Designing a minibinder against an SOS response-associated peptidase

The target is an SOS response-associated peptidase from Chitinibacteraceae, possibly a single domain of it.

Target sequence: MIVHGRQGRQAVVANYGFLPKAKLPQGARYSTMNARAETIGQLKSYQGAWQRSQLCLVPMKGFFEPCYESGKAVRHQISLANNAPFAVAGLWRAWEEENGLRSYSFTQITINADEHPLMKRMHKPDDEKRNLVIIPEANYDAWLSCKSMELARTFLKNYQAELMKVEAQSLQKTHSNLLQQKSLF

Starting binder, 70 residues: MEVSETEKIEMTMEELVALLNKALKKMFPDVKAPVPEEWKGKRVRVNLKKLINVLENGEAPITYEPVDEQ

Predicted starting complex, target first:
């Protein structure tokens, strides 16, 4: 994850999932890999970090969602149309581990995407649609250094669908690549 | 070859940080994660398939665990 450091942007090694598995009740079925923007300020898991403005950026080249347009779940990659890397809005916290070790965890902030032309295609037709929050590069430092919860919420918008793309992911990538090469000859 | 969804690999924290910084440099060339001082020489366990996805495909989220014998 990337956070605001005193000397600018700082990269930190951190665990995906806001609550470590060891901190969950045994048999817990809820996930803290994603935090809904609508409730992030009220839920006990997130409210402290949110009130302290513990914001981060999560760099990636793409993320994955199931698409059911074919009648079954097909993993799709969501990425920028230009294939550039990007970063999504996150929330982080610190943990004191056993033996005095300190670790960090993060979650990815989600927003409603029922009206987003690309992301509304993901998941089952009757499911609420969600999106990650892609932060434009021009806004990285403003997001990371934001100390107002009211102002922070103004960053939590769906990215322009025209700048994004969705591609079905093949489970047989190596075989598909060989077939594509043979078809060119 | 297909890797099991549950297969894990052990390495030092230094090795993990080096791999993640190599992937990060492709995306954010001006930032680098330090090895946390308290983790130096410590071993971690990481999901192998997720680590490969970060390194090859730019998938961001991974989870690592401390090795219990420390």
């Amino acid at each position: 994850m990337i956070v605001h450091g005193r000397q600018g942007r700082q990269a930190v090694v951190a665990n995906y999932g806001f609550l470590p598995k060891a901190k969950l009740p045994q048999g817990a079925r809820y996930s803290t890999m994603n935090a809904r923007a609508e409730t992030i300020g009220q839920l006990k898991s997130y409210q402290g970090a949110w009130q302290r403005s513990q914001l981060c950026l999560v760099p990636m080249k793409g993320f994955f969602e199931p698409c059911y347009e074919s009648g079954k779940a097909v993993r799709h990659q969501i990425s920028l149309a230009n294939n550039a890397p990007f970063a999504v809005a996150g929330l982080w916290r610190a943990w004191e581990e056993e033996n005095g070790l300190r670790s960090y965890s993060f979650t990815q902030i989600t927003i409603n995407a029922d009206e987003h032309p690309l992301m509304k295609r993901m998941h089952k037709p009757d499911d609420e649609k969600r999106n990650l929050v892609i932060i434009p590069e021009a806004n990285y430092d403003a997001w990371l250094s934001c100390k107002s919860m009211e102002l922070a919420r103004t960053f939590l918008k769906n990215y322009q669908a025209e700048l994004m793309k969705v591609e079905a992911q093949s489970l047989q990538k190596t075989h598909s690549n060989l077939l594509q090469q043979k078809s060119l000859f | 070859m297909e890797v099991s969804e549950t297969e894990k690999i052990e390495m030092t924290m230094e090795e993990l940080v080096a791999l993640l910084n190599k992937a990060l440099k492709k995306m954010f060339p001006d930032v680098k994660a330090p090895v946390p001082e308290e983790w130096k020489g410590k071993r971690v366990r990481v999901n192998l398939k997720k680590l490969i996805n970060v390194l090859e495909n730019g998938e961001a989220p991974i989870t690592y665990e401390p090795v219990d014998e420390q």

Every structure, contact and judgment of binding below is inferred from computed models, and nothing here has been measured.

1. The first round carries N57H. N57 sits at the end of the binder's second helix, where it makes only light contact with target K61 and Q77. Following N57H, this binder is predicted to bind the target about as strongly as before, so the starting design stays the best so far. H57 still makes only light contacts, now with G62 and K173 as well as K61 and Q77. One polar side chain replaces another at a loosely held spot, which probably explains the small effect.

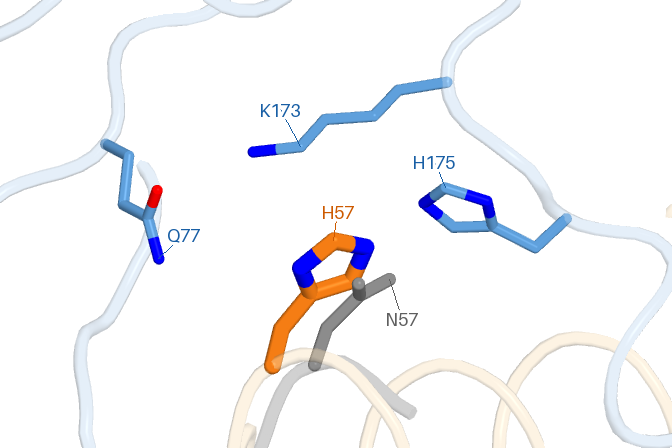
Close-up of N57H, old side chain gray, new one orange, and target residues Q77, K173 and H175 blue. Only one of the repeated predictions is pictured each time, with dashes for its possible hydrogen bonds; the description keeps to bonds found in a majority of the models.

2. Round two pairs V17P with Y64P. V17, in the binder's first helix, packs against target V13. Y64, in its third strand, lies over V13, A14 and N15 and makes a backbone hydrogen bond to N15. With V17P and Y64P together, predicted affinity for the target worsens by a large margin, and neither is kept. The model no longer places the binder with confidence, so there are no new contacts to read. Proline fits poorly inside helices and strands, so either substitution could be responsible.

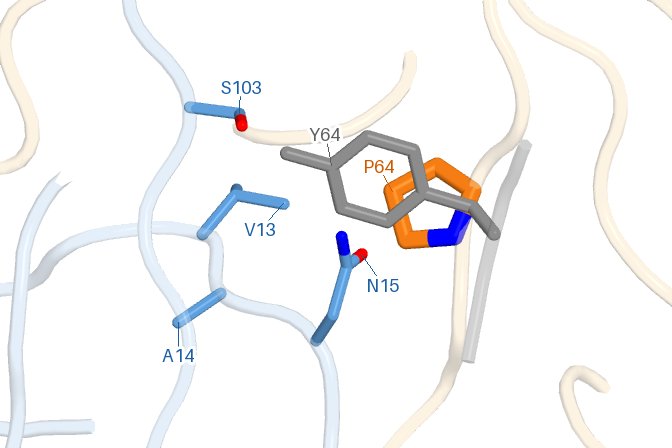
Close-up of Y64P, with target residues V13, A14, N15 and S103.

3. Next comes D68K, a charge reversal in the loop near the binder's C-terminus. D68 has no steady contact with the target. The predicted interface after D68K is plausibly about as stable as before, and the best design so far is unchanged. K68 finds no steady partner either, though binder V31 now reaches target Q10. Reversing a charge probably matters little where no target residue is close enough to respond.

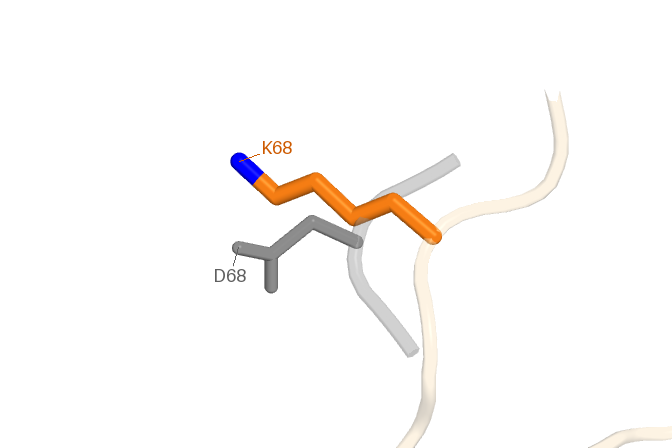
Close-up of D68K, where no target residue is close enough to be drawn.

4. Round four combines three loop substitutions: K42E, E59D and P61L. K42 packs on target L101, E59 rests on F64 and forms a salt bridge with R75, and P61 packs on Y16. Carrying all three, the modelled complex appears less stable than the best design so far, and they are dropped. The binder shifts on the target. E42 only grazes N99 and L101, D59 only grazes K61, and L61 moves to F106. Elsewhere, V17 loses V13, F28 loses A87, and E38 loses its side-chain hydrogen bond to the backbone of R102. Aspartate is shorter than glutamate, which may be why the R75 salt bridge goes, but the three effects cannot be separated.

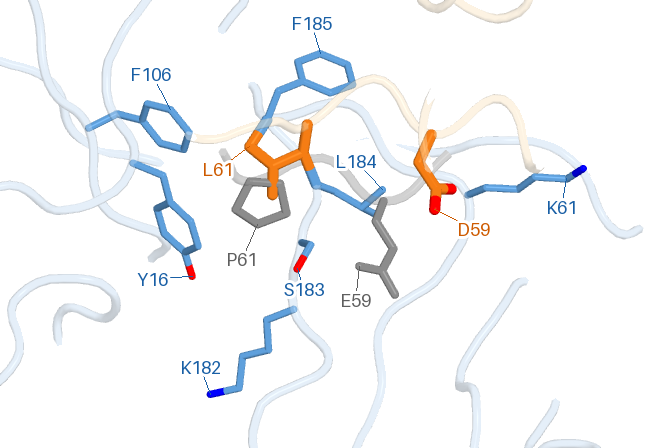
Close-up of P61L and E59D, with target residues Y16, K61, F106, K182, S183, L184 and F185.

5. Round five brings W39Y and T63E. W39, in a loop, packs on target L101, and its side chain hydrogen-bonds to the backbone of R102. T63, in the third strand, packs on N15, and its side chain hydrogen-bonds to the backbone of Y16. Taken together, W39Y and T63E appear to disfavor binding strongly in the prediction, and the best design so far stands. The pose shifts: Y39 has no steady contact, and E63 brushes only Y16 and M33. P36 gains V13 and E37 gains L101, but L20 loses V13, F28 loses A87, and E38 loses its hydrogen bond to R102. Tyrosine's smaller ring may not fill tryptophan's place, though the pair leaves the blame shared.

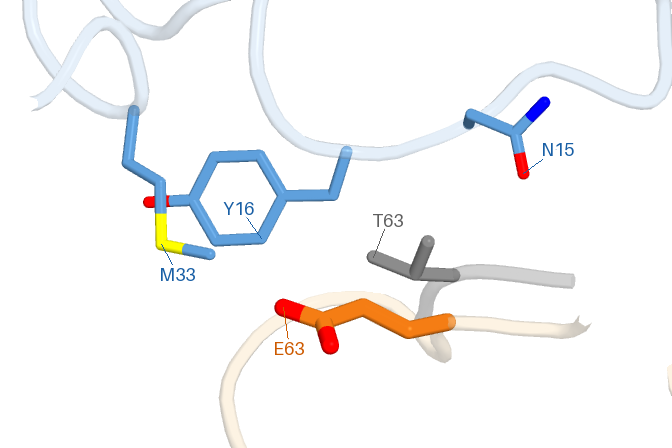
Close-up of T63E, with target residues N15, Y16 and M33.

6. Round six returns to two of those positions with A33I, W39I and T63K. A33, a loop residue, packs on target A11 and V12, while W39 and T63 have the contacts just described. Predicted binding of the target deteriorates sharply with the three together, and none is carried forward. The binder has no reliable placement in the model, so the contacts cannot explain the result. Isoleucine cannot supply the side-chain hydrogen bond that W39 makes, which may contribute, but A33I and T63K remain equally open to suspicion.

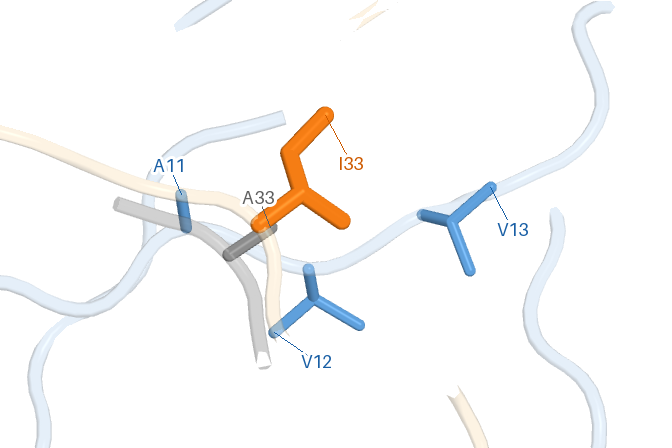
Close-up of A33I, with target residues A11, V12 and V13.

7. A33Q is then tried alone, again replacing the small side chain that lies on target A11 and V12. Following A33Q, this binder is predicted to bind the target more weakly, so A33 stays. Yet Q33 appears better connected: it packs on A11, V12 and V13, and its side chain hydrogen-bonds to the backbone of V13. V31 also gains Q10, and K32 forms a backbone pair with A11, while V17 loses V13. The contact list does not account for the decline; one possibility is the cost of burying a polar side chain among nonpolar neighbors.

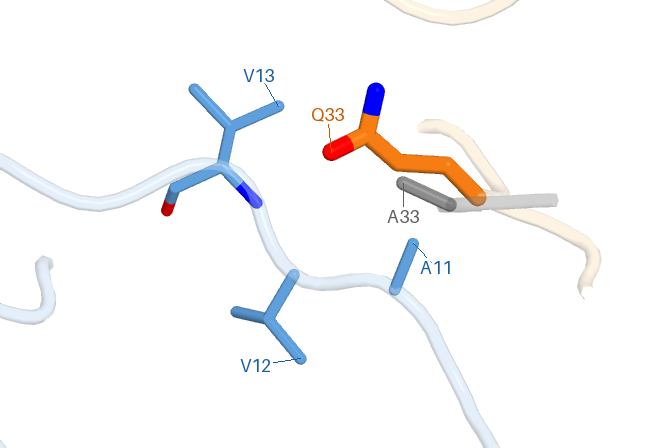
Close-up of A33Q, with target residues A11, V12 and V13.

8. Round eight joins M27F to Y64I. M27, near the end of the first helix, packs on target P59, M60 and P85; Y64 covers V13, A14 and N15 and holds its backbone bond to N15. With both in place, predicted affinity for the target worsens, and neither is retained. F27 keeps its old partners and adds K61. I64 keeps the backbone bond but loses the side-chain packing. F28 gains R9 and V31 gains Q10, while V17 loses V13 and G58 loses its backbone bond with K61. The lost tyrosine ring is the likelier cause, since F27 gives up no contact, but the pair does not prove it.

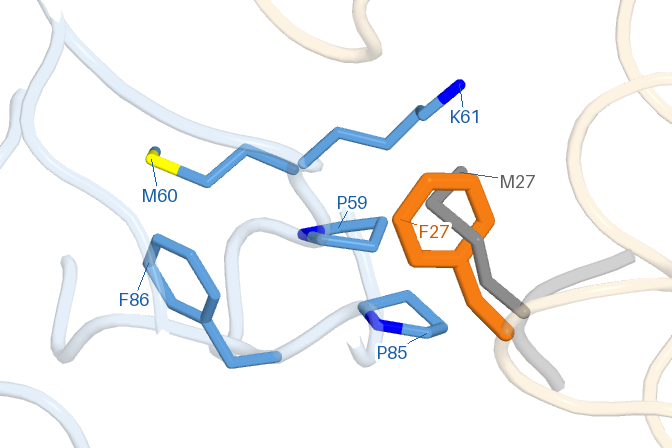
Close-up of M27F, with target residues P59, M60, K61, P85 and F86.

9. K22E reverses a charge on the first helix, at a position with no steady target contact. The predicted interface after K22E is plausibly about as stable as before, and the best design so far does not change. E22 touches nothing steadily either. As at D68, the side chain is probably too far from the target for its charge to count.

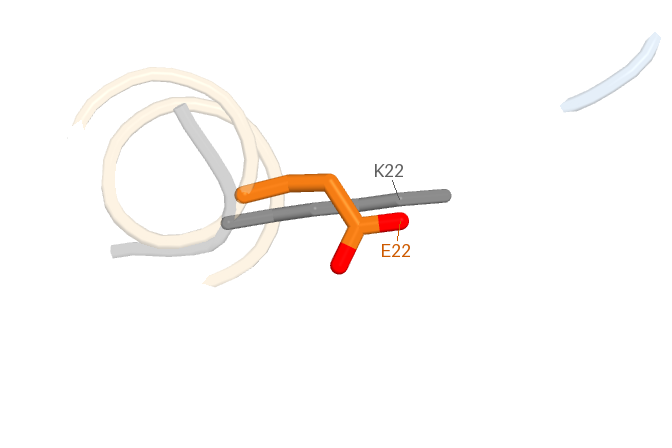
Close-up of K22E, where no target residue is close enough to be drawn.

10. Round ten combines F28M and P61Q. F28, in the loop after the first helix, packs on target I2, P59, A87 and Y140, and P61 packs on Y16. Carrying F28M and P61Q, the modelled complex appears more stable than the best design so far, so both are carried forward. M28 keeps I2, P59 and Y140 but gives up A87; Q61 still packs on Y16. The contacts do not explain the gain. Methionine's flexible, nonpolar side chain may settle more easily among these residues, but the pair does not show which substitution helps.

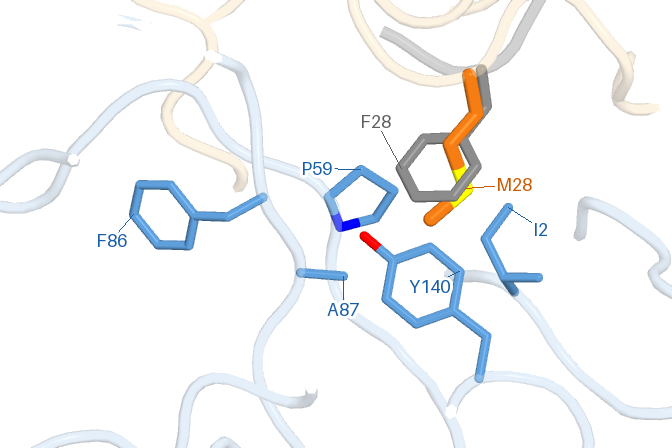
Close-up of F28M, with target residues I2, P59, F86, A87 and Y140.

11. Building on that design, round eleven adds A33V, N57H and A60M. A33 packs on target A11 and V12, N57 now packs on F64, and A60, in the loop after the second helix, has only light contacts with Y16, V58, P59, F106 and Q108. Taken together, the three appear to favor binding in the prediction, and all are kept. V33 packs on A11 and V13, H57 stays on F64, and M60 packs on P59 and pairs with its backbone. M13 and P36 gain V13, and Q61 gains a hydrogen bond to Q108, while V17 loses V13. Larger nonpolar side chains at 33 and 60 plausibly cover more of the nonpolar surface, but no single substitution can claim the gain.

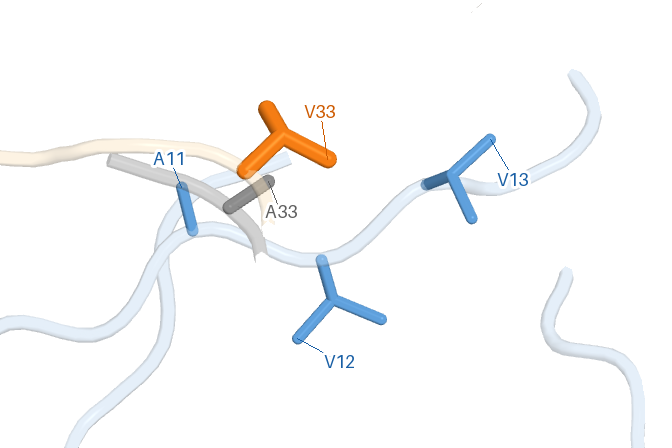
Close-up of A33V, with target residues A11, V12 and V13.

12. E10L replaces a charged residue in the binder's first strand, which has no steady target contact. Predicted binding of the target remains comparable after E10L, and E10 is kept. L10 makes no steady contact either. Its greasier side chain probably has no target surface within reach.

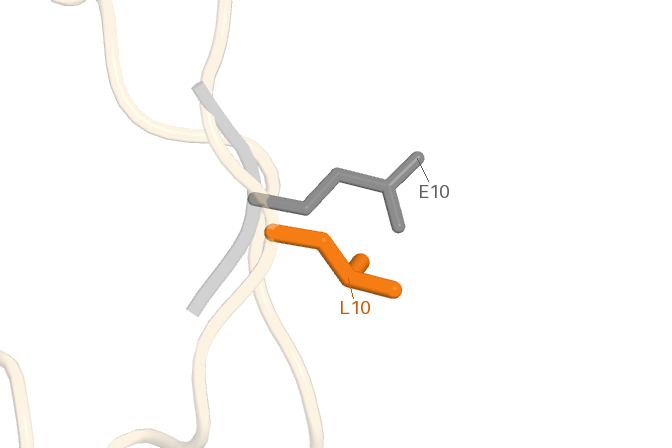
Close-up of E10L, where no target residue is close enough to be drawn.

13. Round thirteen groups V3E, Q61V and Y64V. V3, in the N-terminal loop, has no steady contact. Q61 packs on target Y16 and Q108 and hydrogen-bonds to Q108, and Y64 has its familiar place on V13, A14 and N15. Following these three, the binder is predicted to bind the target far more weakly, and the best design so far stands. The pose shifts. E3 touches nothing steadily, V61 keeps only Y16, and V64 has no steady contact at all. E37 gains L101, but M13 and L20 lose V13, and M27 loses K61. Valine lacks both glutamine's hydrogen-bonding group and tyrosine's ring, a plausible but unseparated pair of losses.

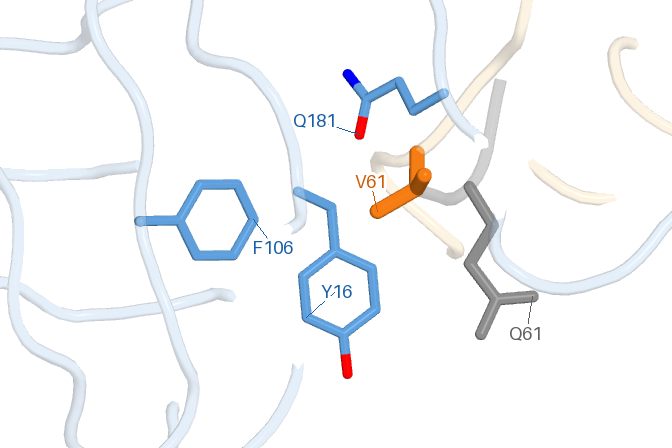
Close-up of Q61V, the old binder laid onto the new pose, with target residues Y16, F106 and Q181.

14. E59I stands alone in round fourteen. In the current design, loop residue E59 packs on target F64. With E59I, predicted affinity for the target improves, and I59 is carried forward. I59 packs on both G62 and F64, although Q61 no longer packs on Q108. A nonpolar side chain probably suits the face of F64 better than a charged one.

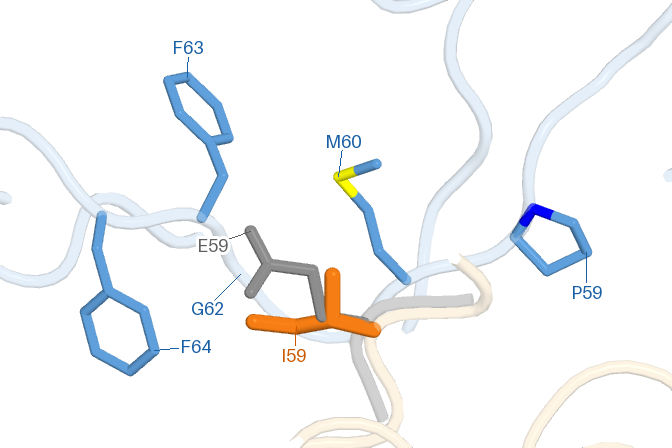
Close-up of E59I, with target residues P59, M60, G62, F63 and F64.

15. I59Y revisits the same position, where I59 packs on target G62 and F64. The predicted interface after I59Y is plausibly less stable, so I59 remains. Y59 touches more of the target, adding M60 and F63, and L19 gains F185. The extra contacts do not explain the decline; the bulkier aromatic ring may simply fit less well here.

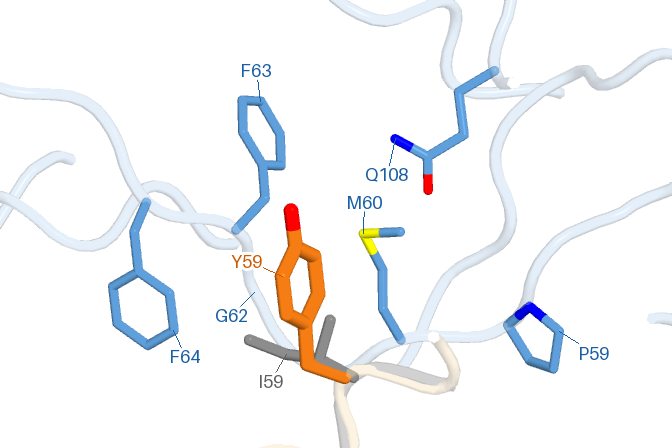
Close-up of I59Y, with target residues P59, M60, G62, F63, F64 and Q108.

16. Round sixteen pairs H57F with G58M. H57 packs on target F64, and G58, in the adjoining loop, lightly touches P59, M60 and K61. Carrying both, the modelled complex appears about as stable as the best design so far, which is left unchanged. F57 stays on F64, and M58 packs on K61 and pairs with its backbone. The added contacts bring no predicted benefit, and nothing in them says why.

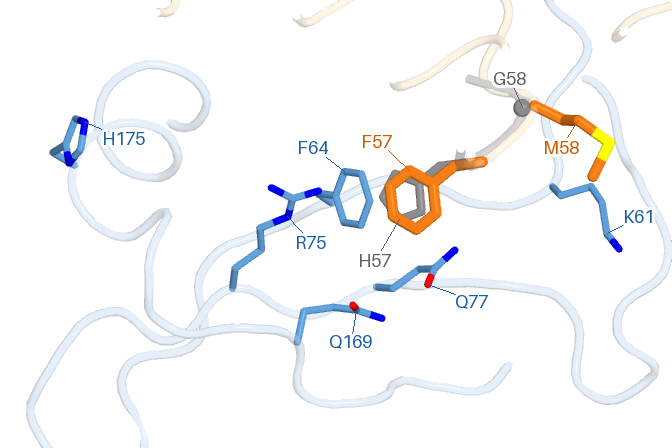
Close-up of H57F and G58M, with target residues K61, F64, R75, Q77, Q169 and H175.

17. Round seventeen carries E38Y and I59E. E38, a loop residue, packs on target L101, and I59 packs on G62 and F64. Taken together, E38Y and I59E appear to disfavor binding strongly in the prediction, and neither is kept. Y38 packs on E97 and L101, while E59 keeps only F64. E37 gains L101, Q61 packs on Q108, and T63 bonds to the backbone of Y16. Against that, L20 loses V13, and W39 loses both L101 and its hydrogen bond to R102. The bulkier Y38 may crowd W39, though restoring a charge at 59 could also contribute.

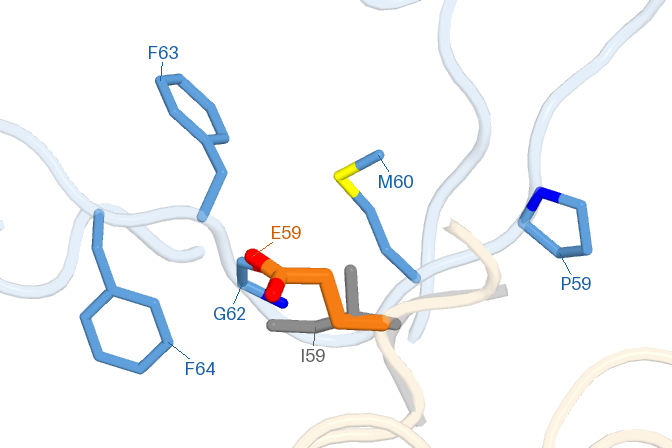
Close-up of I59E, with target residues P59, M60, G62, F63 and F64.

The best design overall is the one from round fourteen, which differs from the start by F28M, A33V, N57H, E59I, A60M and P61Q. It is predicted to bind far more strongly than the starting design.

Final binder: MEVSETEKIEMTMEELVALLNKALKKMMPDVKVPVPEEWKGKRVRVNLKKLINVLEHGIMQITYEPVDEQ

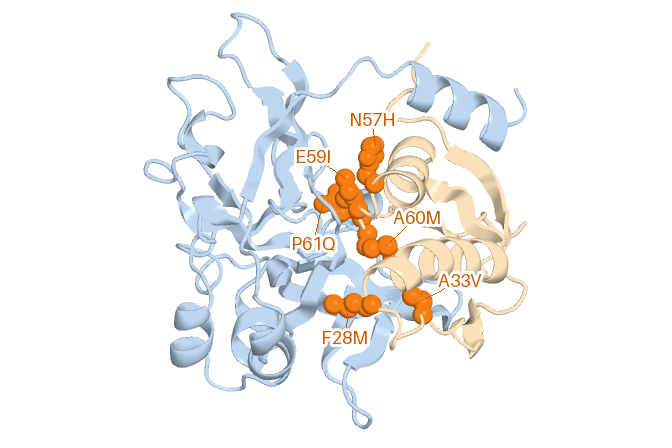
The whole final complex, target pale blue and binder pale orange, with side chains that differ from the start as orange spheres.

What this target appears to want is a largely nonpolar binder surface with a few well-placed polar groups. The clearest lesson is at position 59, beside G62 and F64: the predictions favor isoleucine over glutamate, and also over tyrosine. At 33, against A11 and V13, glutamine is disfavored; valine arrives with a gain and isoleucine with a collapse, but both in company. Methionine at 28 and 60, over P59, and glutamine at 61, near Y16 and Q108, also come with gains in groups, so they are promising rather than proven.

Keep Y64 over V13, A14 and N15, and W39 against L101 and the backbone of R102: every round that replaces either is predicted to be worse, though never with that change alone. T63 deserves the same caution, since both charged replacements accompany large losses. Leave E38 in place beside W39, and avoid proline in the first helix or third strand. Positions 10, 22 and 68 have no steady contact and tolerate the changes tried, so they offer little leverage. Finally, more contacts do not guarantee a better prediction, as A33Q and I59Y both show.